The target is the biotin carboxyl carrier protein subunit of a bacterial acetyl-CoA carboxylase.

Target sequence: MKRYKYSINGSPYEVKIKKLTGDHAVVEVNGTEYDVEIIEEPRQRKTPQLVRPKAIPQKPERSPSKTQAPTRPTGTGSIKAPLPGLVLEVLVKEGDQVEAGKILMKMEAMKMENNIQSTRSGTVLSIKVKPGDSVLEGDVLLEIGG

Starting minibinder: GQKEILRDLKNYAIATFVVAYMVKGMSAEDAYRIAARNAMKEAAKKGLSKKNRKELFDFIADIVANKDNLKPEDDDD

A model of the two together, with the target as the first chain:
């Protein structure tokens, strides 16, 4: 069992790793247990693990290849928050023409300023946030396209 | 209420960060991403107020800022 001492802003925390399996851990923080999930890629699956009797025990490991996962919008697209954070400044207005890579707004995450760039070219259709708003990862910040 | 949810999620974020950073050896930024995502998603699900979600976010940033204070004890043989 691993233990850690952690001082955060002068407050002491005792952290104990009670169990560690794959992508889950049972961790005690100051006497309370938490079940934490460490997923390196930020994608949450809703499908439970299925014990499926495959007709053929072939694992076509590349069927869900990432070559078909679009990381850029096709047509009208949304620009989404890449991290939880606070909107500091919105640098564009509805109706503005923007290019891929243009800095659209600034936000604060991890106490650092982060620029949010457009992933596509197009016209700003709507802006969903204001300076001072907090956002979560994946929240739509604005929409671009026609 | 809100105070209990906030305290619980702060501890949850600490737990997540420690495992990601110290046990799995992730960078501080990657550990932050996981801890913040998991805790802030739970905050939204549990209906944490906008004010308390900002406080939780600030605390998670403090976790990262204090990472050098994290000291292992049990395997220090």

All structures are computed, and each change in binding reflects how a prediction model rates that variant's interface, with nothing measured.

## Mutant 1: Lys54Tyr, Phe59Ala, Lys71Arg

With the starting design as the template, Lys54Tyr, Phe59Ala and Lys71Arg leave predicted binding about the same. In the binder's third helix, Tyr54 trades a hydrogen bond to the backbone of target Gly132 for contact with target Leu86, while Ala59 no longer reaches target Ile8 and Tyr13. In the binder's tail, Arg71 keeps the backbone hydrogen bond to target Lys5. Gains and losses may cancel.

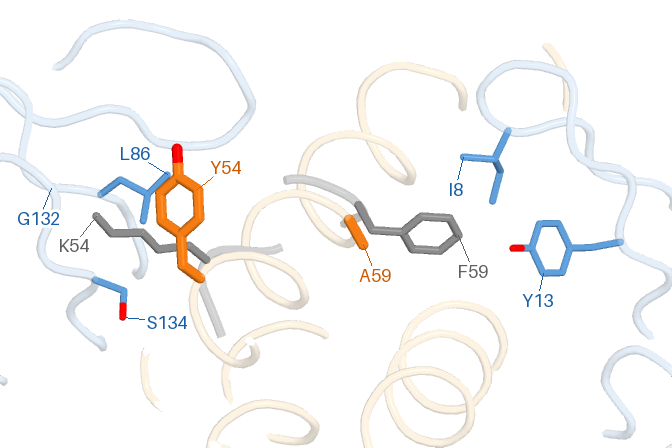
Lys54Tyr and Phe59Ala near target Ile8, Tyr13, Leu86 and Gly132, with old side chains gray, new ones orange and target residues blue. In every panel, a dashed line is a polar contact in that particular model; the text follows the consensus of the predictions, so the two can differ.

## Mutant 2: Arg37Lys, Phe57Ala, Lys71Glu

Arg37Lys, Phe57Ala and Lys71Glu together have no appreciable predicted effect. Lys37, in the binder's second helix, exchanges a hydrogen bond to the backbone of target Ile39 for a salt bridge with target Glu41. Ala57, in the third helix, gives up target Pro84 and only grazes target Ser134, suggesting that the phenylalanine contributes little. Glu71 retains the backbone bond despite its reversed charge.

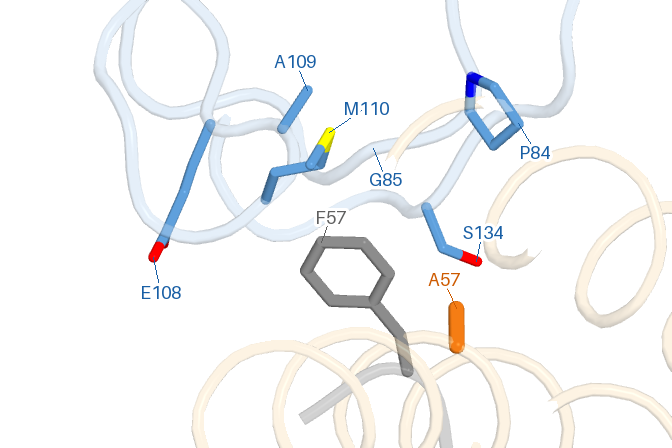
Phe57Ala beside target Pro84, Gly85 and Ser134.

## Mutant 3: Val19Phe

Val19Phe is predicted to bind about as tightly as the template. Valine, in the binder's first helix, touches target Ala25 and Ile38, and the larger ring also reaches target Leu20, Asp23, His24 and Val36. Binder Ala20 loses target Ile38, but the contacts do not clearly explain why the broader footprint brings nothing.

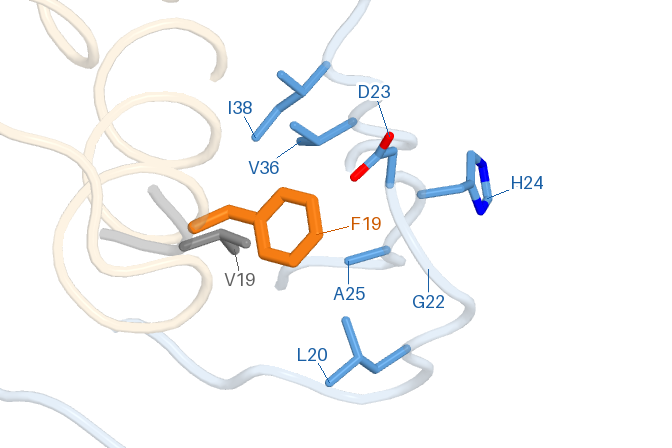
Val19Phe among target Leu20, Asp23, His24, Ala25, Val36 and Ile38.

## Mutant 4: Arg37Met, Ala61Gly, Glu73Lys

Predicted binding holds level with Arg37Met, Ala61Gly and Glu73Lys. Met37 drops the hydrogen bond to target Ile39 and rests against target Leu136. Gly61, in the third helix, only brushes target Met110 and Lys111. In the tail, Lys73 replaces a salt bridge to target Lys5 with a like-charge pairing but keeps its backbone bond to target Arg3, so the salt bridge appears dispensable.

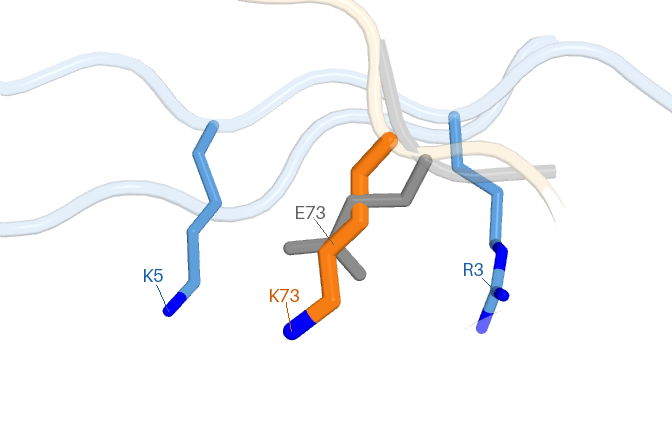
Glu73Lys next to target Arg3 and Lys5.

## Mutant 5: Ala61Ser

For Ala61Ser, the predicted effect is neutral. The alanine lies against target Met110 and Lys111, whereas the more polar serine makes no lasting contact. As with glycine, loosening this small contact seems to cost little.

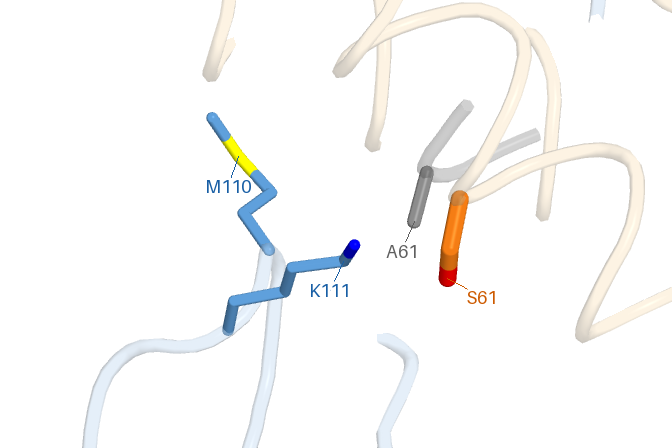
Ala61Ser near target Met110 and Lys111.

## Mutant 6: Val23Trp, Arg37Val, Ile63Tyr

The combination of Val23Trp, Arg37Val and Ile63Tyr is predicted to weaken binding. Trp23, in the first helix, still meets target Leu20, and Val37 swaps its bond to target Ile39 for contact with target Glu137. Tyr63, in the third helix, touches target Tyr6 and Ile8 but loses the backbone hydrogen bond to Tyr6. Binder Phe17 also leaves target Tyr6, and binder Asp62 leaves target Asn9. Crowding around Tyr6 is a plausible cause, though no change is tested alone.

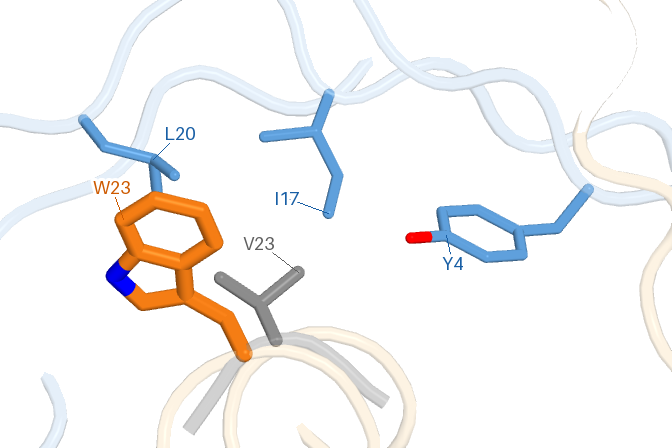
Val23Trp with target Tyr4, Ile17 and Leu20.

## Mutant 7: Pro72Asp

Pro72Asp makes no real difference to predicted binding. The new tail residue stays against target Tyr4 and adds a salt bridge to target Lys2. Such a pair may be worth little if water competes for both charges.

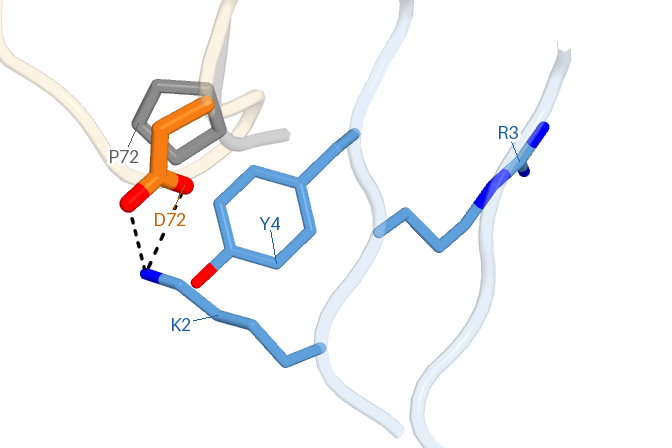
Pro72Asp alongside target Lys2, Arg3 and Tyr4.

## Mutant 8: Ile14Arg, Phe17Trp, Lys54Ala

With Ile14Arg, Phe17Trp and Lys54Ala, predicted binding is weaker. Ile14, in the first helix, sits among target Tyr6, Ile8 and Tyr13. Arginine hydrogen-bonds to Tyr6 and reaches target Val15, but lets go of Ile8. Trp17 and binder Val18 both lose target Tyr6, and Ala54 cannot bond to target Gly132. Charge and bulk probably suit this greasy patch poorly, although the loss belongs to the whole set.

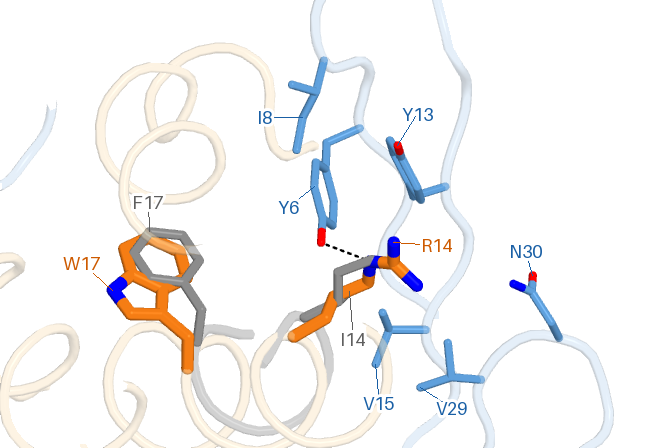
Ile14Arg and Phe17Trp around target Tyr6, Ile8, Tyr13 and Val15.

## Mutant 9: Tyr12Gln, Met40Phe, Asp74Gln

A mutant carrying Tyr12Gln, Met40Phe and Asp74Gln matches the template in predicted binding. Gln12, in the first helix, preserves the contacts with target Tyr34 and Val36, so a ring seems unnecessary there. Phe40, in the second helix, keeps target Leu136 and gains target Pro84 just as binder Phe57 loses it. In the tail, Gln74 comes away from target Met1.

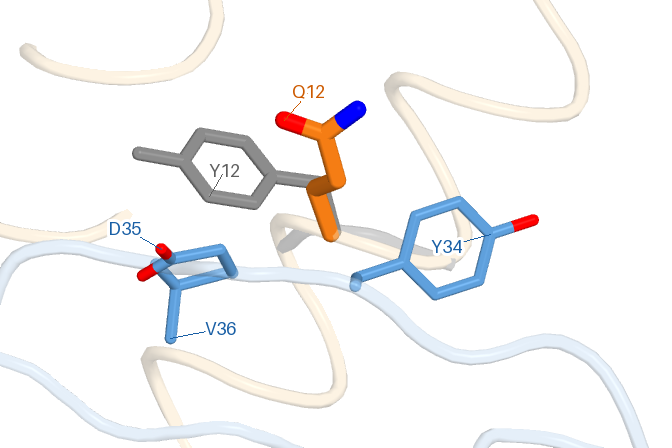
Tyr12Gln beside target Tyr34, Asp35 and Val36.

## Mutant 10: Ala44Val

Ala44Val leaves predicted binding essentially unchanged. Neither side chain at this second-helix position holds a contact with the target, so the added carbons probably have nothing to cover.

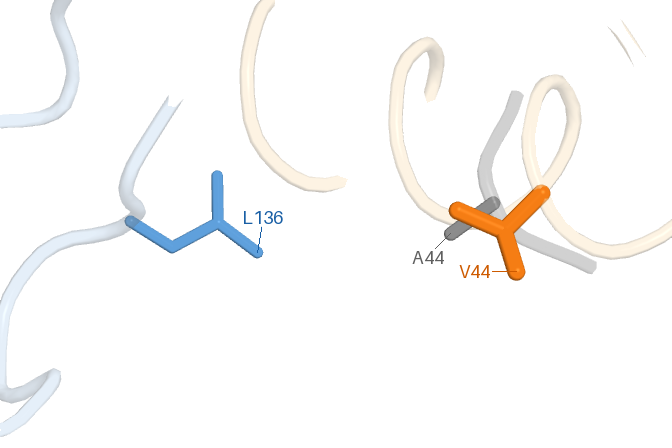
Ala44Val and target Leu136.

## Mutant 11: Phe57Met

Phe57Met is predicted to bind much more tightly. The phenylalanine rests only on target Pro84, while methionine lies along target Pro84, Gly85, Leu86 and Ser134. A flexible, unbranched chain can probably follow this surface where a rigid ring cannot and alanine falls short. This mutant becomes the template.

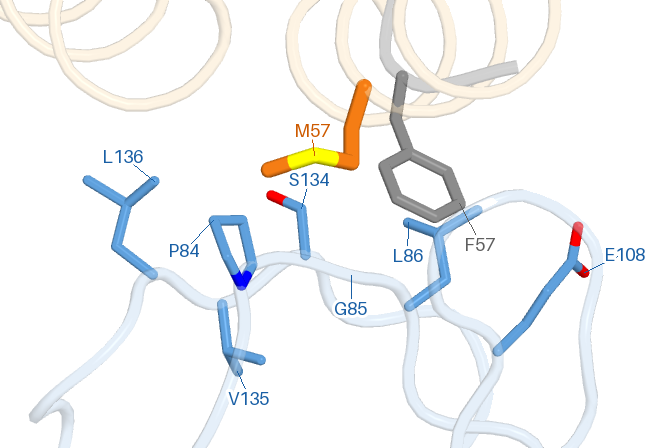
Phe57Met against target Pro84, Gly85, Leu86 and Ser134.

## Mutant 12: Lys71Val

On the new template, the predicted effect of Lys71Val is negligible. Valine keeps the backbone hydrogen bond to target Lys5, as arginine and glutamate do. This position apparently works through its main chain.

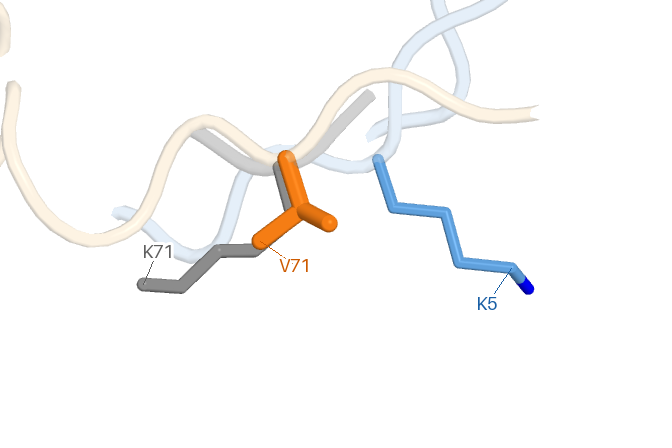
Lys71Val next to target Lys5.

## Mutant 13: Val18Ile

Predicted binding weakens with Val18Ile. Both side chains, in the first helix, contact target Tyr4, Tyr6 and Val15. Elsewhere, binder Phe17 loses target Tyr6, binder Ala20 loses target Ile38, and binder Asn66 loses its hydrogen bond to target Asn9. The site may be so snug that one extra carbon displaces the neighbors.

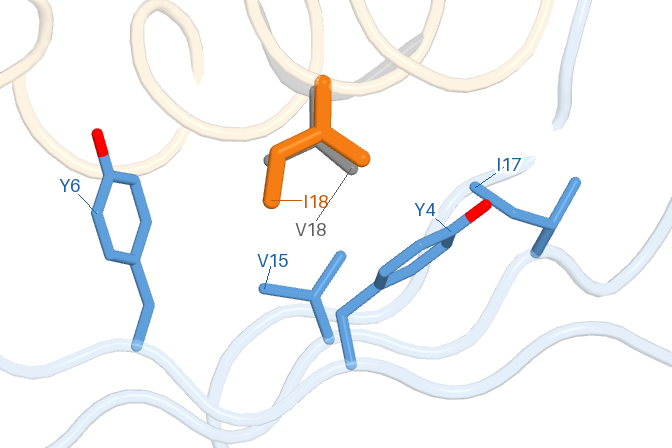
Val18Ile among target Tyr4, Tyr6, Val15 and Ile17.

## Mutant 14: Ile14Val, Glu73Leu, Asp77Gln

Together, Ile14Val, Glu73Leu and Asp77Gln are predicted to strengthen binding. The smaller Val14 keeps target Tyr6 and Tyr13 while releasing target Ile8. Leu73 retains the backbone bond to target Arg3 and lies along target Arg3, Tyr4 and Lys5. It gives up the Lys5 salt bridge but also removes a negative charge near target Glu14. Gln77, at the tail's tip, loses a faint contact with target Met1.

Better nonpolar coverage of the target's first strand could explain the gain, but no change is isolated. All three carry forward into the template.

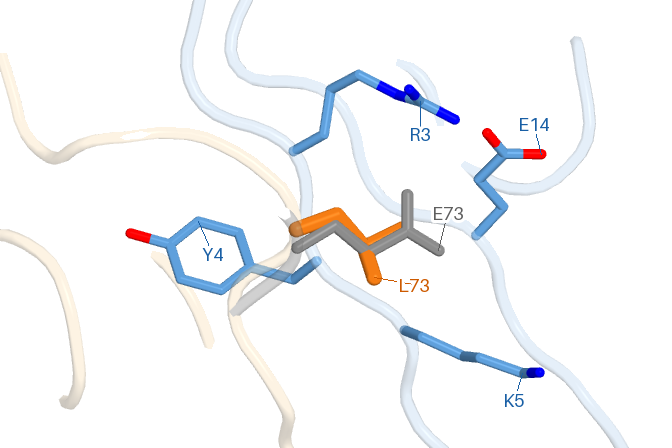
Glu73Leu with target Arg3, Tyr4, Lys5 and Glu14.

## Mutant 15: Asn11Leu, Ala15Trp, Tyr32Ile

The predicted effect of Asn11Leu, Ala15Trp and Tyr32Ile is strongly negative. The model cannot place this binder reliably, so only the old contacts are informative. In the first helix, Asn11 hydrogen-bonds to target Tyr34 and Ala15 fits against target Val27. In the second, Tyr32 bonds to the backbone of target Pro84 and touches target Met110. Leucine and isoleucine cannot make side-chain hydrogen bonds, and tryptophan may not fit, so any of them could be responsible.

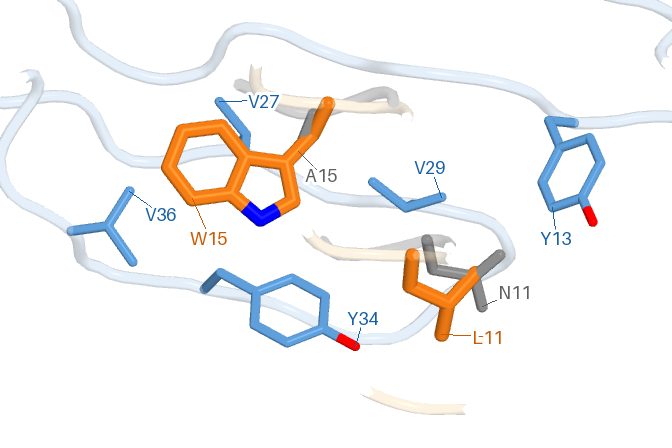
Ala15Trp and Asn11Leu near target Val27, Val29 and Tyr34.

## Mutant 16: Leu70Trp

Leu70Trp is predicted to bind far more weakly. The leucine, where the tail begins, lies against target Tyr4 and Tyr6. Tryptophan keeps both and reaches target Val15, but binder Val14, Phe17 and Ile63 all lose target Tyr6. The large ring seems to disrupt a cluster that leucine completes.

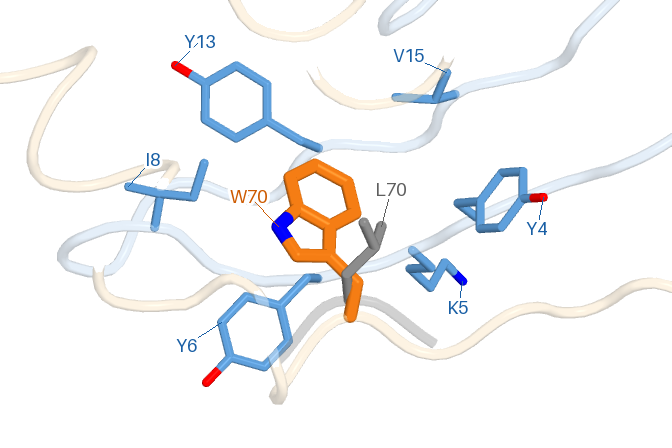
Leu70Trp among target Tyr4, Tyr6 and Val15.

## Mutant 17: Val19Phe

On the current template, Val19Phe again has little predicted effect. The ring spreads from target Ala25 and Ile38 to target Leu20, Asp23, His24 and Val36, and binder Ala20 again loses Ile38. The site appears to have spare room without rewarding the extra bulk.

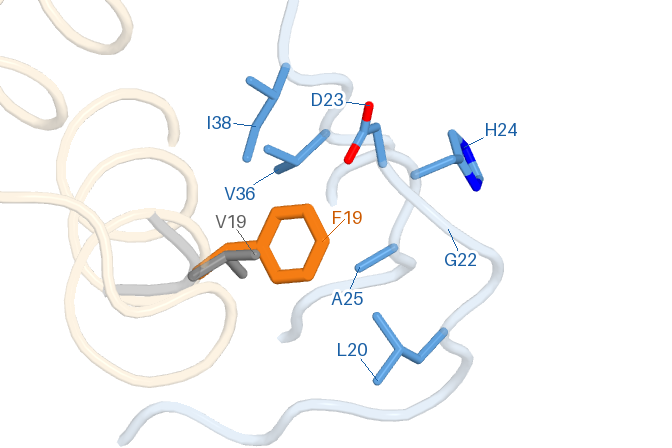
Val19Phe with target Leu20, Asp23, His24, Ala25, Val36 and Ile38.

## Mutant 18: Tyr12Glu, Lys24Glu, Leu70Ala

This mutant combines Tyr12Glu, Lys24Glu and Leu70Ala, and is predicted to bind more weakly. Glu12 keeps target Tyr34 but loses target Val36. Glu24, at the end of the first helix, cannot donate lysine's hydrogen bond to the backbone of target Gly22. Ala70 touches target Tyr6 but no longer target Tyr4. An underfilled site at position 70 may contribute, as may new acids near an acidic stretch of the target.

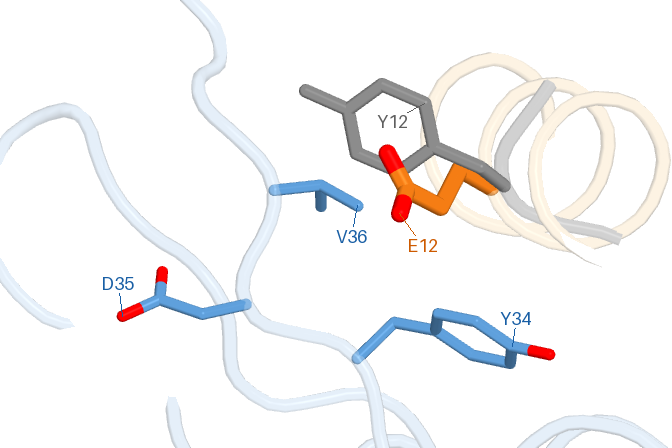
Tyr12Glu near target Tyr34, Asp35 and Val36.

## Mutant 19: Lys24Glu, Glu29Asp, Leu70Asn

With Lys24Glu, Glu29Asp and Leu70Asn, predicted binding is much weaker. Glu24 loses the bond to target Gly22 and sits near the like charge of target Glu40. The shorter Asp29, in the second helix, keeps target Met110 but loses target Leu83. Polar Asn70 leaves target Tyr4, and binder Val14 and Phe17 lose target Tyr6. Both charge repulsion and a disturbed aromatic patch are plausible causes, and this mutant cannot separate them.

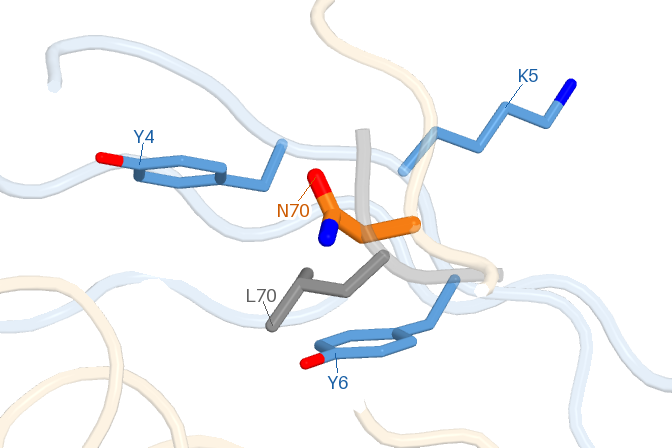
Leu70Asn beside target Tyr4, Lys5 and Tyr6.

## Final design

The best design is mutant 14, which carries Ile14Val, Phe57Met, Glu73Leu and Asp77Gln. It is predicted to bind much more tightly than the starting design, with a confidently modeled interface.

Final sequence: GQKEILRDLKNYAVATFVVAYMVKGMSAEDAYRIAARNAMKEAAKKGLSKKNRKELMDFIADIVANKDNLKPLDDDQ

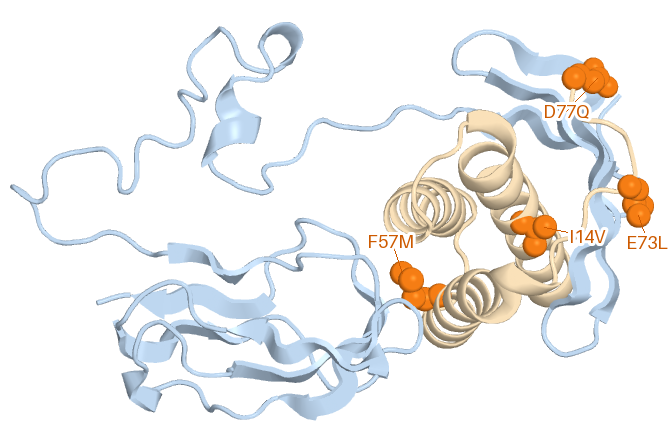
The final complex, with the target pale blue, the binder pale orange and side chains that differ from the start as orange spheres.

## What the target wants

The predictions favor closely fitted nonpolar side chains on two patches. Around target Tyr4, Tyr6 and Tyr13, binder Val14, Phe17, Val18, Ile63 and Leu70 form a cluster that tolerates little extra bulk. Enlarging Val18 or Leu70 alone weakens predicted binding, and small or polar residues at position 70 also appear only in mutants predicted to be weaker. Along target Pro84 to Leu86 and Ser134, flexible Met57 provides the clearest predicted gain.

The binder's tail follows the target's first strand through backbone hydrogen bonds at positions 71 and 73. Position 71 accepts varied side chains, while leucine at 73 is favored as part of a group. Binder Asn11, Ala15, Lys24 and Tyr32 are worth keeping for their hydrogen bonds or small size, though that evidence also comes from combined changes.

The predictions argue against crowding target Tyr6 and, more tentatively, against placing an acid near target Glu40. They show no reward for a larger side chain at binder position 19 or 44, or for an added salt bridge at 72.